Fitting a nanobody to a mixed polar and hydrophobic face of PulF

The chemical problem at this site is that greasy and charged groups sit side by side. Strands display valine, methionine and aromatic rings among polar residues, while the neighboring helices and loops are rich in carboxylates. A binder has to cover the nonpolar parts without burying a polar group that has no partner. The target is a Rhodobacterales sequence annotated as type II secretory pathway component PulF, possibly just one domain of it. All structures and effects here come from a model, so they are plausible predictions that no experiment has checked.

Target sequence: MTEEKKPKRPQQVFTLVIEVGRCAGDGLPKGATGAALMCYASGVDEAEAVRETVALLKTADMAPLDVSGYGTLEERLANGDEIDAEERALMQRALAENSVVVAQVTPFYD

Starting nanobody: EVQLVESGGGLVQAGGSLRLSCVASGITISSHSMAWYRQPPGNERDWVATIIFRLTYYADSVKGRFTVSRDNAKNTLYLQMNSLEPEDTATYYCWDENRQIWGQGTLVTVSS

The predicted pose of the binder on its target:
């Protein structure tokens, strides 16, 4: 028996909105000047979820500029958010796969 | 049935104000990316404003004059339009980015 075990910090799913600019090959629609990405990201805390999301977006040739956090599933429910079955399924997928799901891309046009 | 229904359009003099509403039914929009677009006569549909949670984004042509907002208790998206110009004449559409659905549109005519 090990003398001391480090406690496992449970993975949680975080809701993030990432503002991105433009880069060659980023896959955003022509004419868009940038976009907001709604993401569900697994992590032990928000800082890890943010780091993993930013890293993933950079490997997809995107240009993250700003991050806004909206908390865990539990925190959003406590704040009065209604989370329908489709959104909940995407959050559960991100958690189960220990991954980041980009749930929505909202382009901006000037 | 899932619907977005706009209202509040009409005829207004330049310099005037209007408030557009978009009532959602059959879905809850509180965590959705919601937007207003407009289609001037004979032109393509142009982006106007987007709201995601508390974040708002505006096309340059409407910044400082238009305000997008949402009342989650009423499941309703709003567009407050101030200092209206003849160039704002268009049919205004509500858009739910998550569900990829449009409303029917409401016509705004700004006379000089």

Numbering runs sequentially along each chain, with no antibody scheme. Every swap is in the binder, and each design is compared with the baseline, the best design up to that point.

At the start, the binder's CDR1 hydrogen bonds to target E82, E87 and T106. CDR2 lies across the strands, with F53 against target T15, V17, M38, Y70 and R76. Framework W47 covers target F108 and Y109, and E97 in CDR3 meets target Q104 and T106.

With S30R+I52M, predicted affinity decreases. In the baseline, S30 in CDR1 only grazes target E82, while I52 in CDR2 rests on target V17. The variant has no reliable pose, so there are no new contacts to interpret, and neither swap can be singled out.

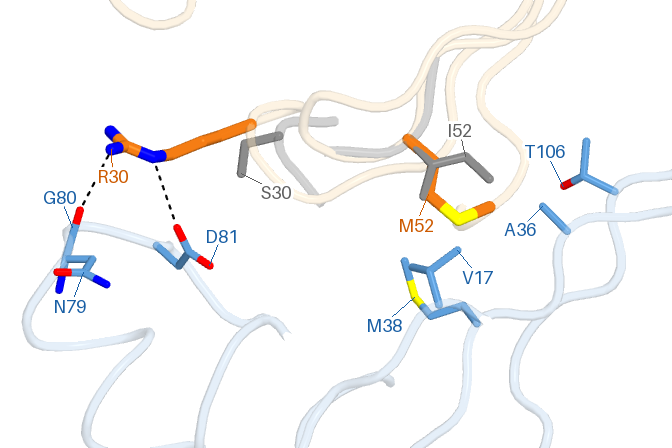
S30R+I52M near target V17, M38 and D81, with old side chains in gray, new ones in orange and target residues in blue. Each close-up shows one of several predicted models, with close polar atoms joined by dashes; the text counts only contacts that most of the models share.

R54W+Y58N, both in CDR2, is inferior by the score. Tryptophan leans on target Y70 just as arginine did, and N58 gives up the tyrosine's faint touch on target D110. Losing a positive charge near an acidic surface may matter, but the contacts explain little.

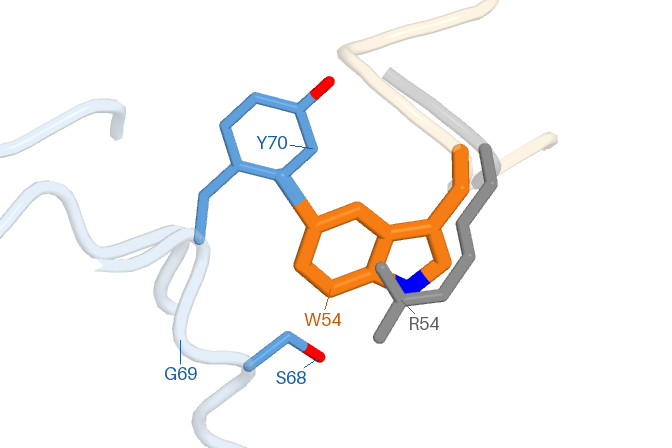
R54W beside target S68 and Y70.

For S33Q+L55I, predicted affinity decreases sharply. Binder S33 had both hydrogen bonded to and nestled against target T106, and L55 had covered target V17. The model cannot place the variant with confidence. Glutamine may be too long for the serine's niche, though the branched isoleucine could also contribute.

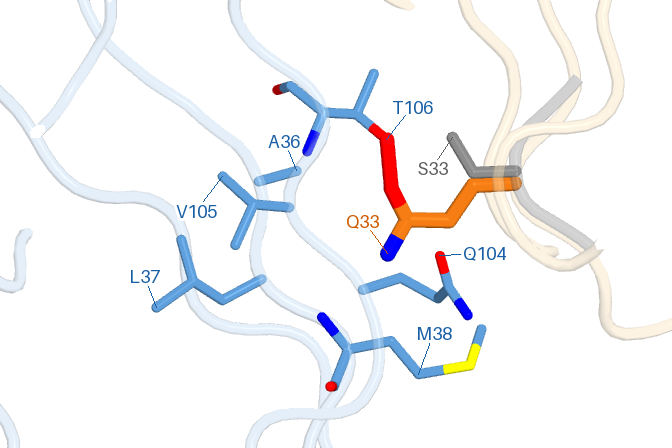
S33Q among target M38, Q104 and T106.

S31A alone is inferior by the score. Serine donates a hydrogen bond to target E87, whereas alanine merely brushes target M38, R76 and D81. This CDR1 position seems to benefit from a donor facing the acidic helix.

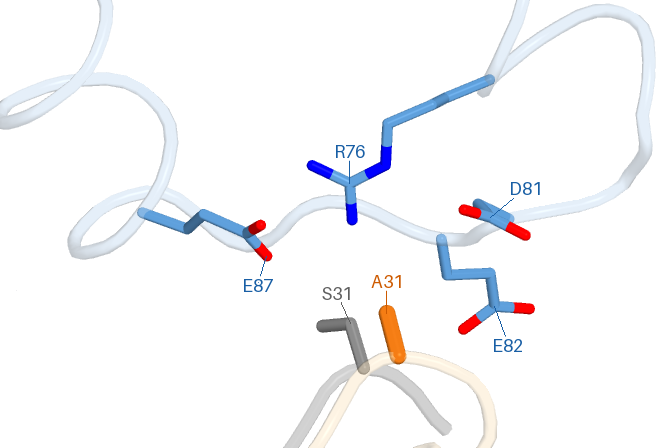
S31A with target R76, D81 and E87.

S33D+R99L is far inferior by the score and yields no dependable pose. R99 in CDR3 had no steady contact to lose, so suspicion falls on putting a carboxylate where serine met target T106. That is only an inference, since both swaps also make the binder more negative toward an acidic target.

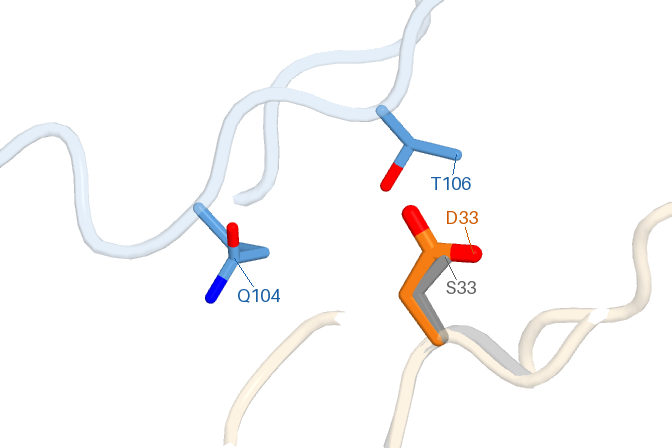
S33D, laid onto the baseline's pose, next to target Q104 and T106.

S33H+T50N brings a large decrease in predicted affinity. Both original residues, one in CDR1 and one in CDR2, sit against target T106, and the variant cannot be positioned reliably. Crowding around that threonine is a reasonable guess.

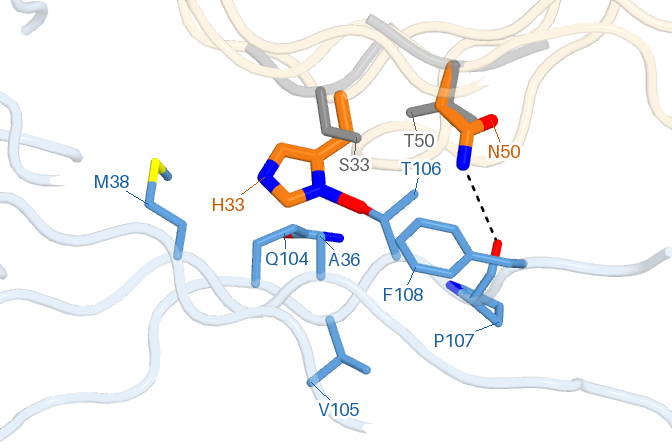
S33H+T50N around target T106 and F108.

H32Y+Y57M leaves predicted affinity about unchanged. In CDR1, Y32 turns a glancing contact with target D84 into a hydrogen bond and packing. In CDR2, M57 keeps target F108 but trades A36 for E19. Other contacts shift both ways, so gains and losses may cancel. The starting design remains the baseline.

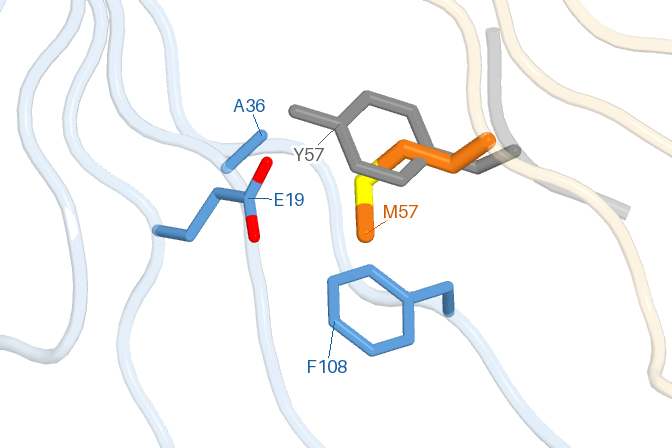
Y57M near target E19, A36 and F108.

With L55K+Y57H, predicted affinity increases, and this becomes the baseline. Lysine's hydrocarbon stem still covers target V17 as leucine did, while the longer side chain also reaches target S68 and forms a salt bridge with D66. That suits a hydrophobic patch with an acidic rim. H57 keeps target F108 but lets go of A36, which binder I52 picks up along with L37 and M38. Binder S31 loses its bond to target E87.

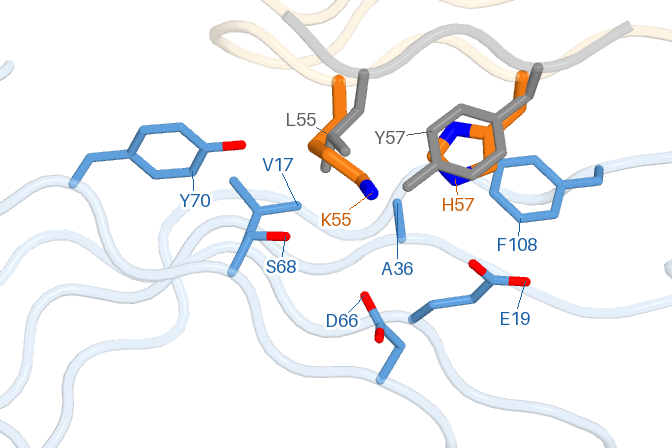
L55K+Y57H with target V17, D66, S68 and F108.

S31D+S33T is inferior by the score. Aspartate places a negative charge close to target E87, where serine had been making only light contact. T33 still lies against target T106, but its hydrogen bond moves to Q104. Repulsion is a likely cost, and the extra methyl may be another.

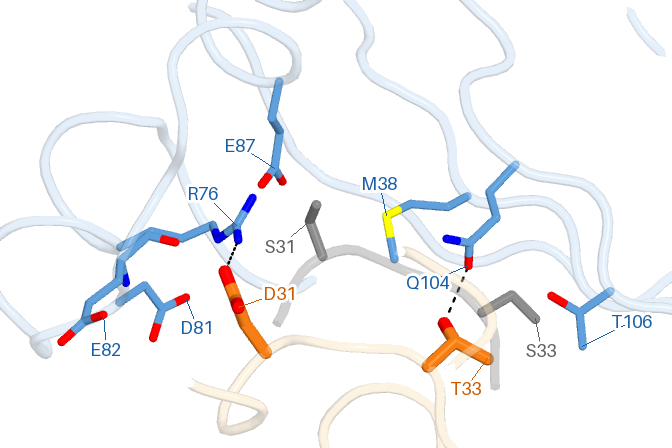
S31D+S33T with target E87, Q104 and T106.

Predicted affinity decreases greatly for F53D+H57F. D53 forms a salt bridge with target R76 and keeps Y70, but it abandons the ring's contacts with T15 and M38 and sits near the like-charged D81. F57 actually broadens its coverage from target F108 to V17, E19 and A36 as well. The loss therefore probably comes from position 53, where an ion pair seems a poor substitute for a well-seated ring.

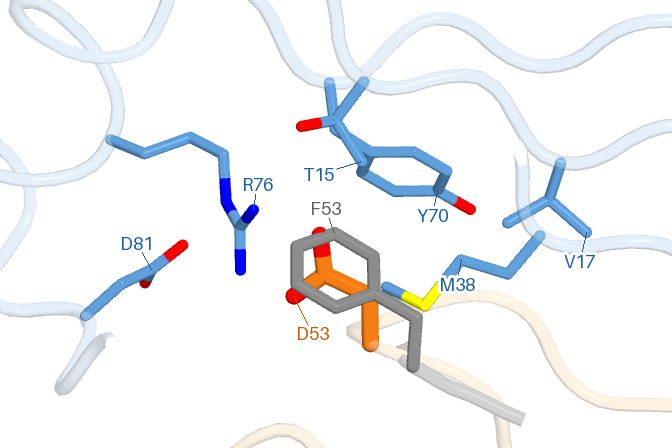
F53D among target T15, M38, Y70, R76 and D81.

S33V+Y58Q is much inferior by the score. Valine still touches target T106 but cannot hydrogen bond to it, and binder I52 slips from target A36, L37 and M38 onto V17. Neither residue at 58 makes a steady contact. The missing hydroxyl and added bulk at 33 are the likelier causes.

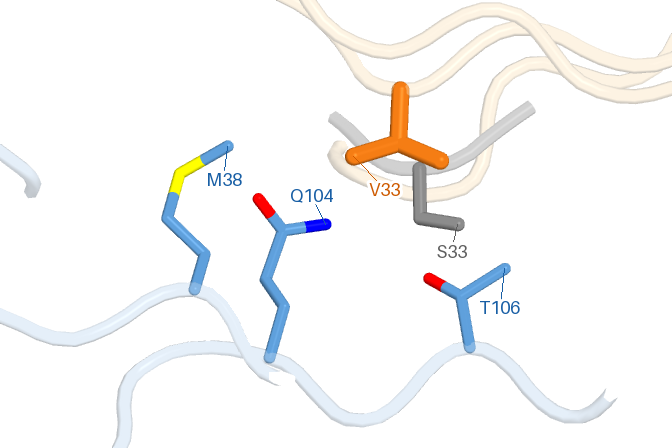
S33V beside target M38, Q104 and T106.

S31R+E97H is superior by the score and is carried forward. Where serine hardly reached the target's acidic cluster, R31 lies along D84 and E87, forms salt bridges with D84 and E86, and bonds through its backbone to Q104. In CDR3, E97 had rested on target Q104, while H97 hydrogen bonds to the backbone of V105 and contacts T106 and P107. Both swaps make the binder less negative, and either could supply the gain.

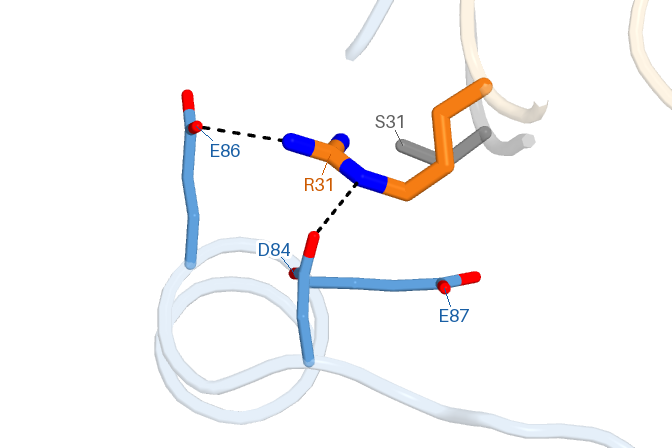
S31R facing target D84, E86 and E87.

H57Y, which restores the original tyrosine, increases predicted affinity and gives a new baseline. Histidine was touching target E19 and F108, and the larger ring adds V17 and A36. Better coverage of this strand surface is the probable reason. It also suggests that lysine drove the earlier gain from L55K+Y57H, although the surrounding sequence has changed since.

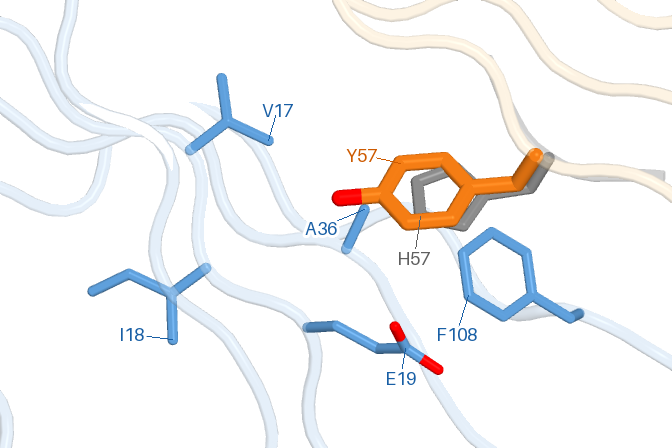
H57Y over target V17, E19, A36 and F108.

F53Y+Y57L is inferior by the score. Y53 retains the phenylalanine's contacts and adds hydrogen bonds to target R76 and D81. L57, however, keeps only target E19, losing V17, A36 and F108. The lost packing may outweigh the new bonds, so this says little about tyrosine at 53 by itself.

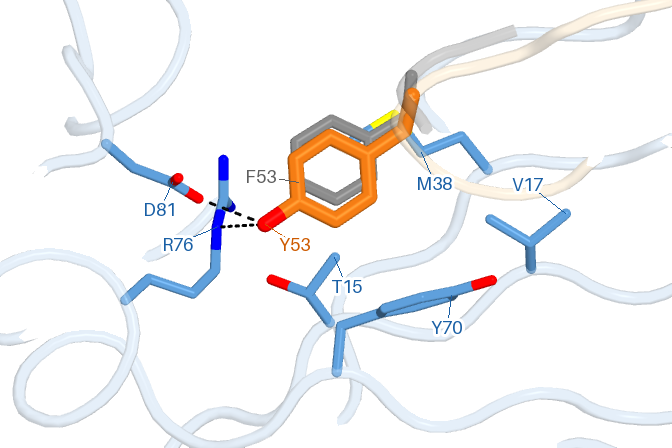
F53Y with target M38, Y70, R76 and D81.

Y57K+A59R decreases predicted affinity. K57 forms a salt bridge with target E19 and still meets F108, but it leaves V17 and A36. In CDR2, R59 only skims target D110, as alanine did. Adding positive charge is evidently not enough, perhaps because a thin chain covers this patch less well than a ring.

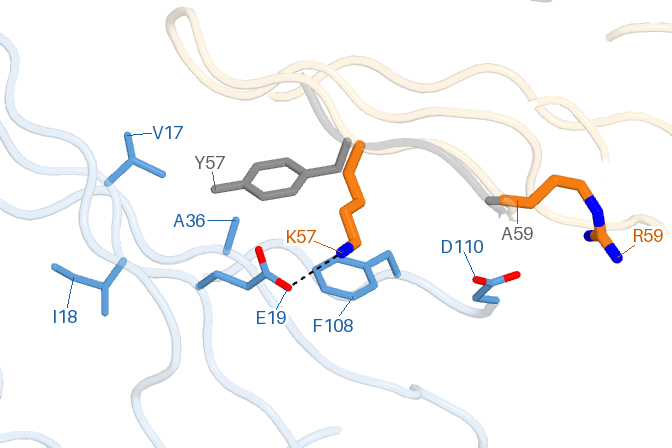
Y57K+A59R near target E19, F108 and D110.

For I52V+Y57F, predicted affinity increases, and both swaps join the baseline. Isoleucine was against target A36 and M38, whereas the smaller valine contacts V17, A36 and T106. F57 keeps target E19, A36 and F108 while giving up V17. Binder S33 and N98 both gain hydrogen bonds to target Q104. Trimming the two side chains may let the loops settle more snugly, but their contributions cannot be separated.

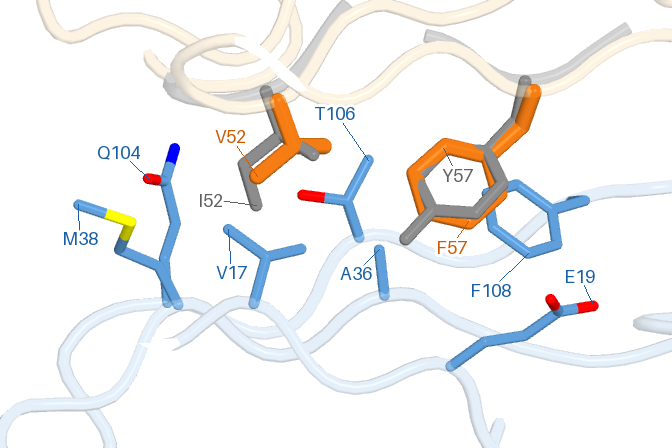
I52V+Y57F with target V17, A36, T106 and F108.

R31K is about level by the score, so arginine stays. Lysine keeps the salt bridge to target D84, loses the E86 bridge and E87 packing, and adds a hydrogen bond to the backbone of E82. The acidic cluster appears to accept either long cation.

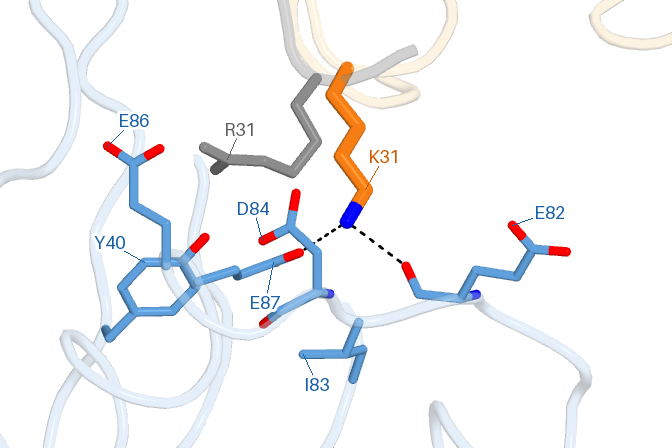
R31K among target E82, D84, E86 and E87.

The best design overall is thus S31R+I52V+L55K+Y57F+E97H. It is far superior to the start by the score, and its interface is modelled with confidence.

Final nanobody: EVQLVESGGGLVQAGGSLRLSCVASGITISRHSMAWYRQPPGNERDWVATIVFRKTFYADSVKGRFTVSRDNAKNTLYLQMNSLEPEDTATYYCWDHNRQIWGQGTLVTVSS

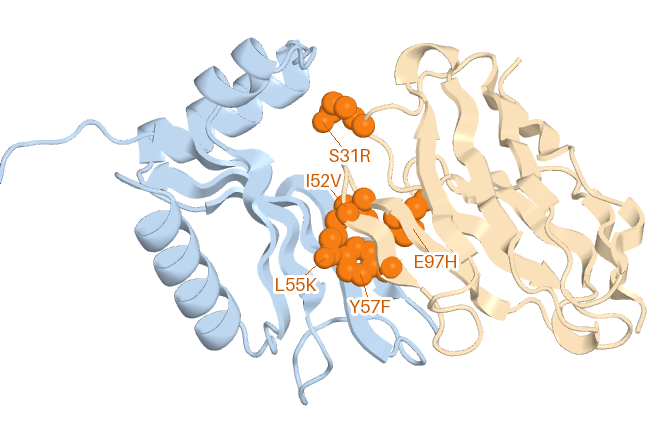
The final complex, with the target in pale blue, the binder in pale orange and the side chains that differ from the start as orange spheres.

For this target, the predictions favor hydrophobic coverage of the strands, with positive charges reaching the acidic edges. Keep a ring at binder position 53 against target T15, M38, Y70 and R76, and phenylalanine or tyrosine at 57 over A36 and F108, although methionine was tolerated there in one pairing. Valine at 52 works alongside F57. The unvaried W47 covers target F108, Y109 and D110.

At the edges, the model prefers arginine or lysine at 31 for target D84 and its neighbors, and lysine at 55 to span target V17 and D66. Binder R54 ends up paired with target D81, and H97 supplies a hydrogen bond to the backbone of target V105.

Serine is the safest choice at 33, where it bonds to target Q104 and T106. Every design replacing it scored lower, though each carried a second swap. The predictions also argue against acids at 31 and 53, and against giving up a ring's packing to gain a salt bridge.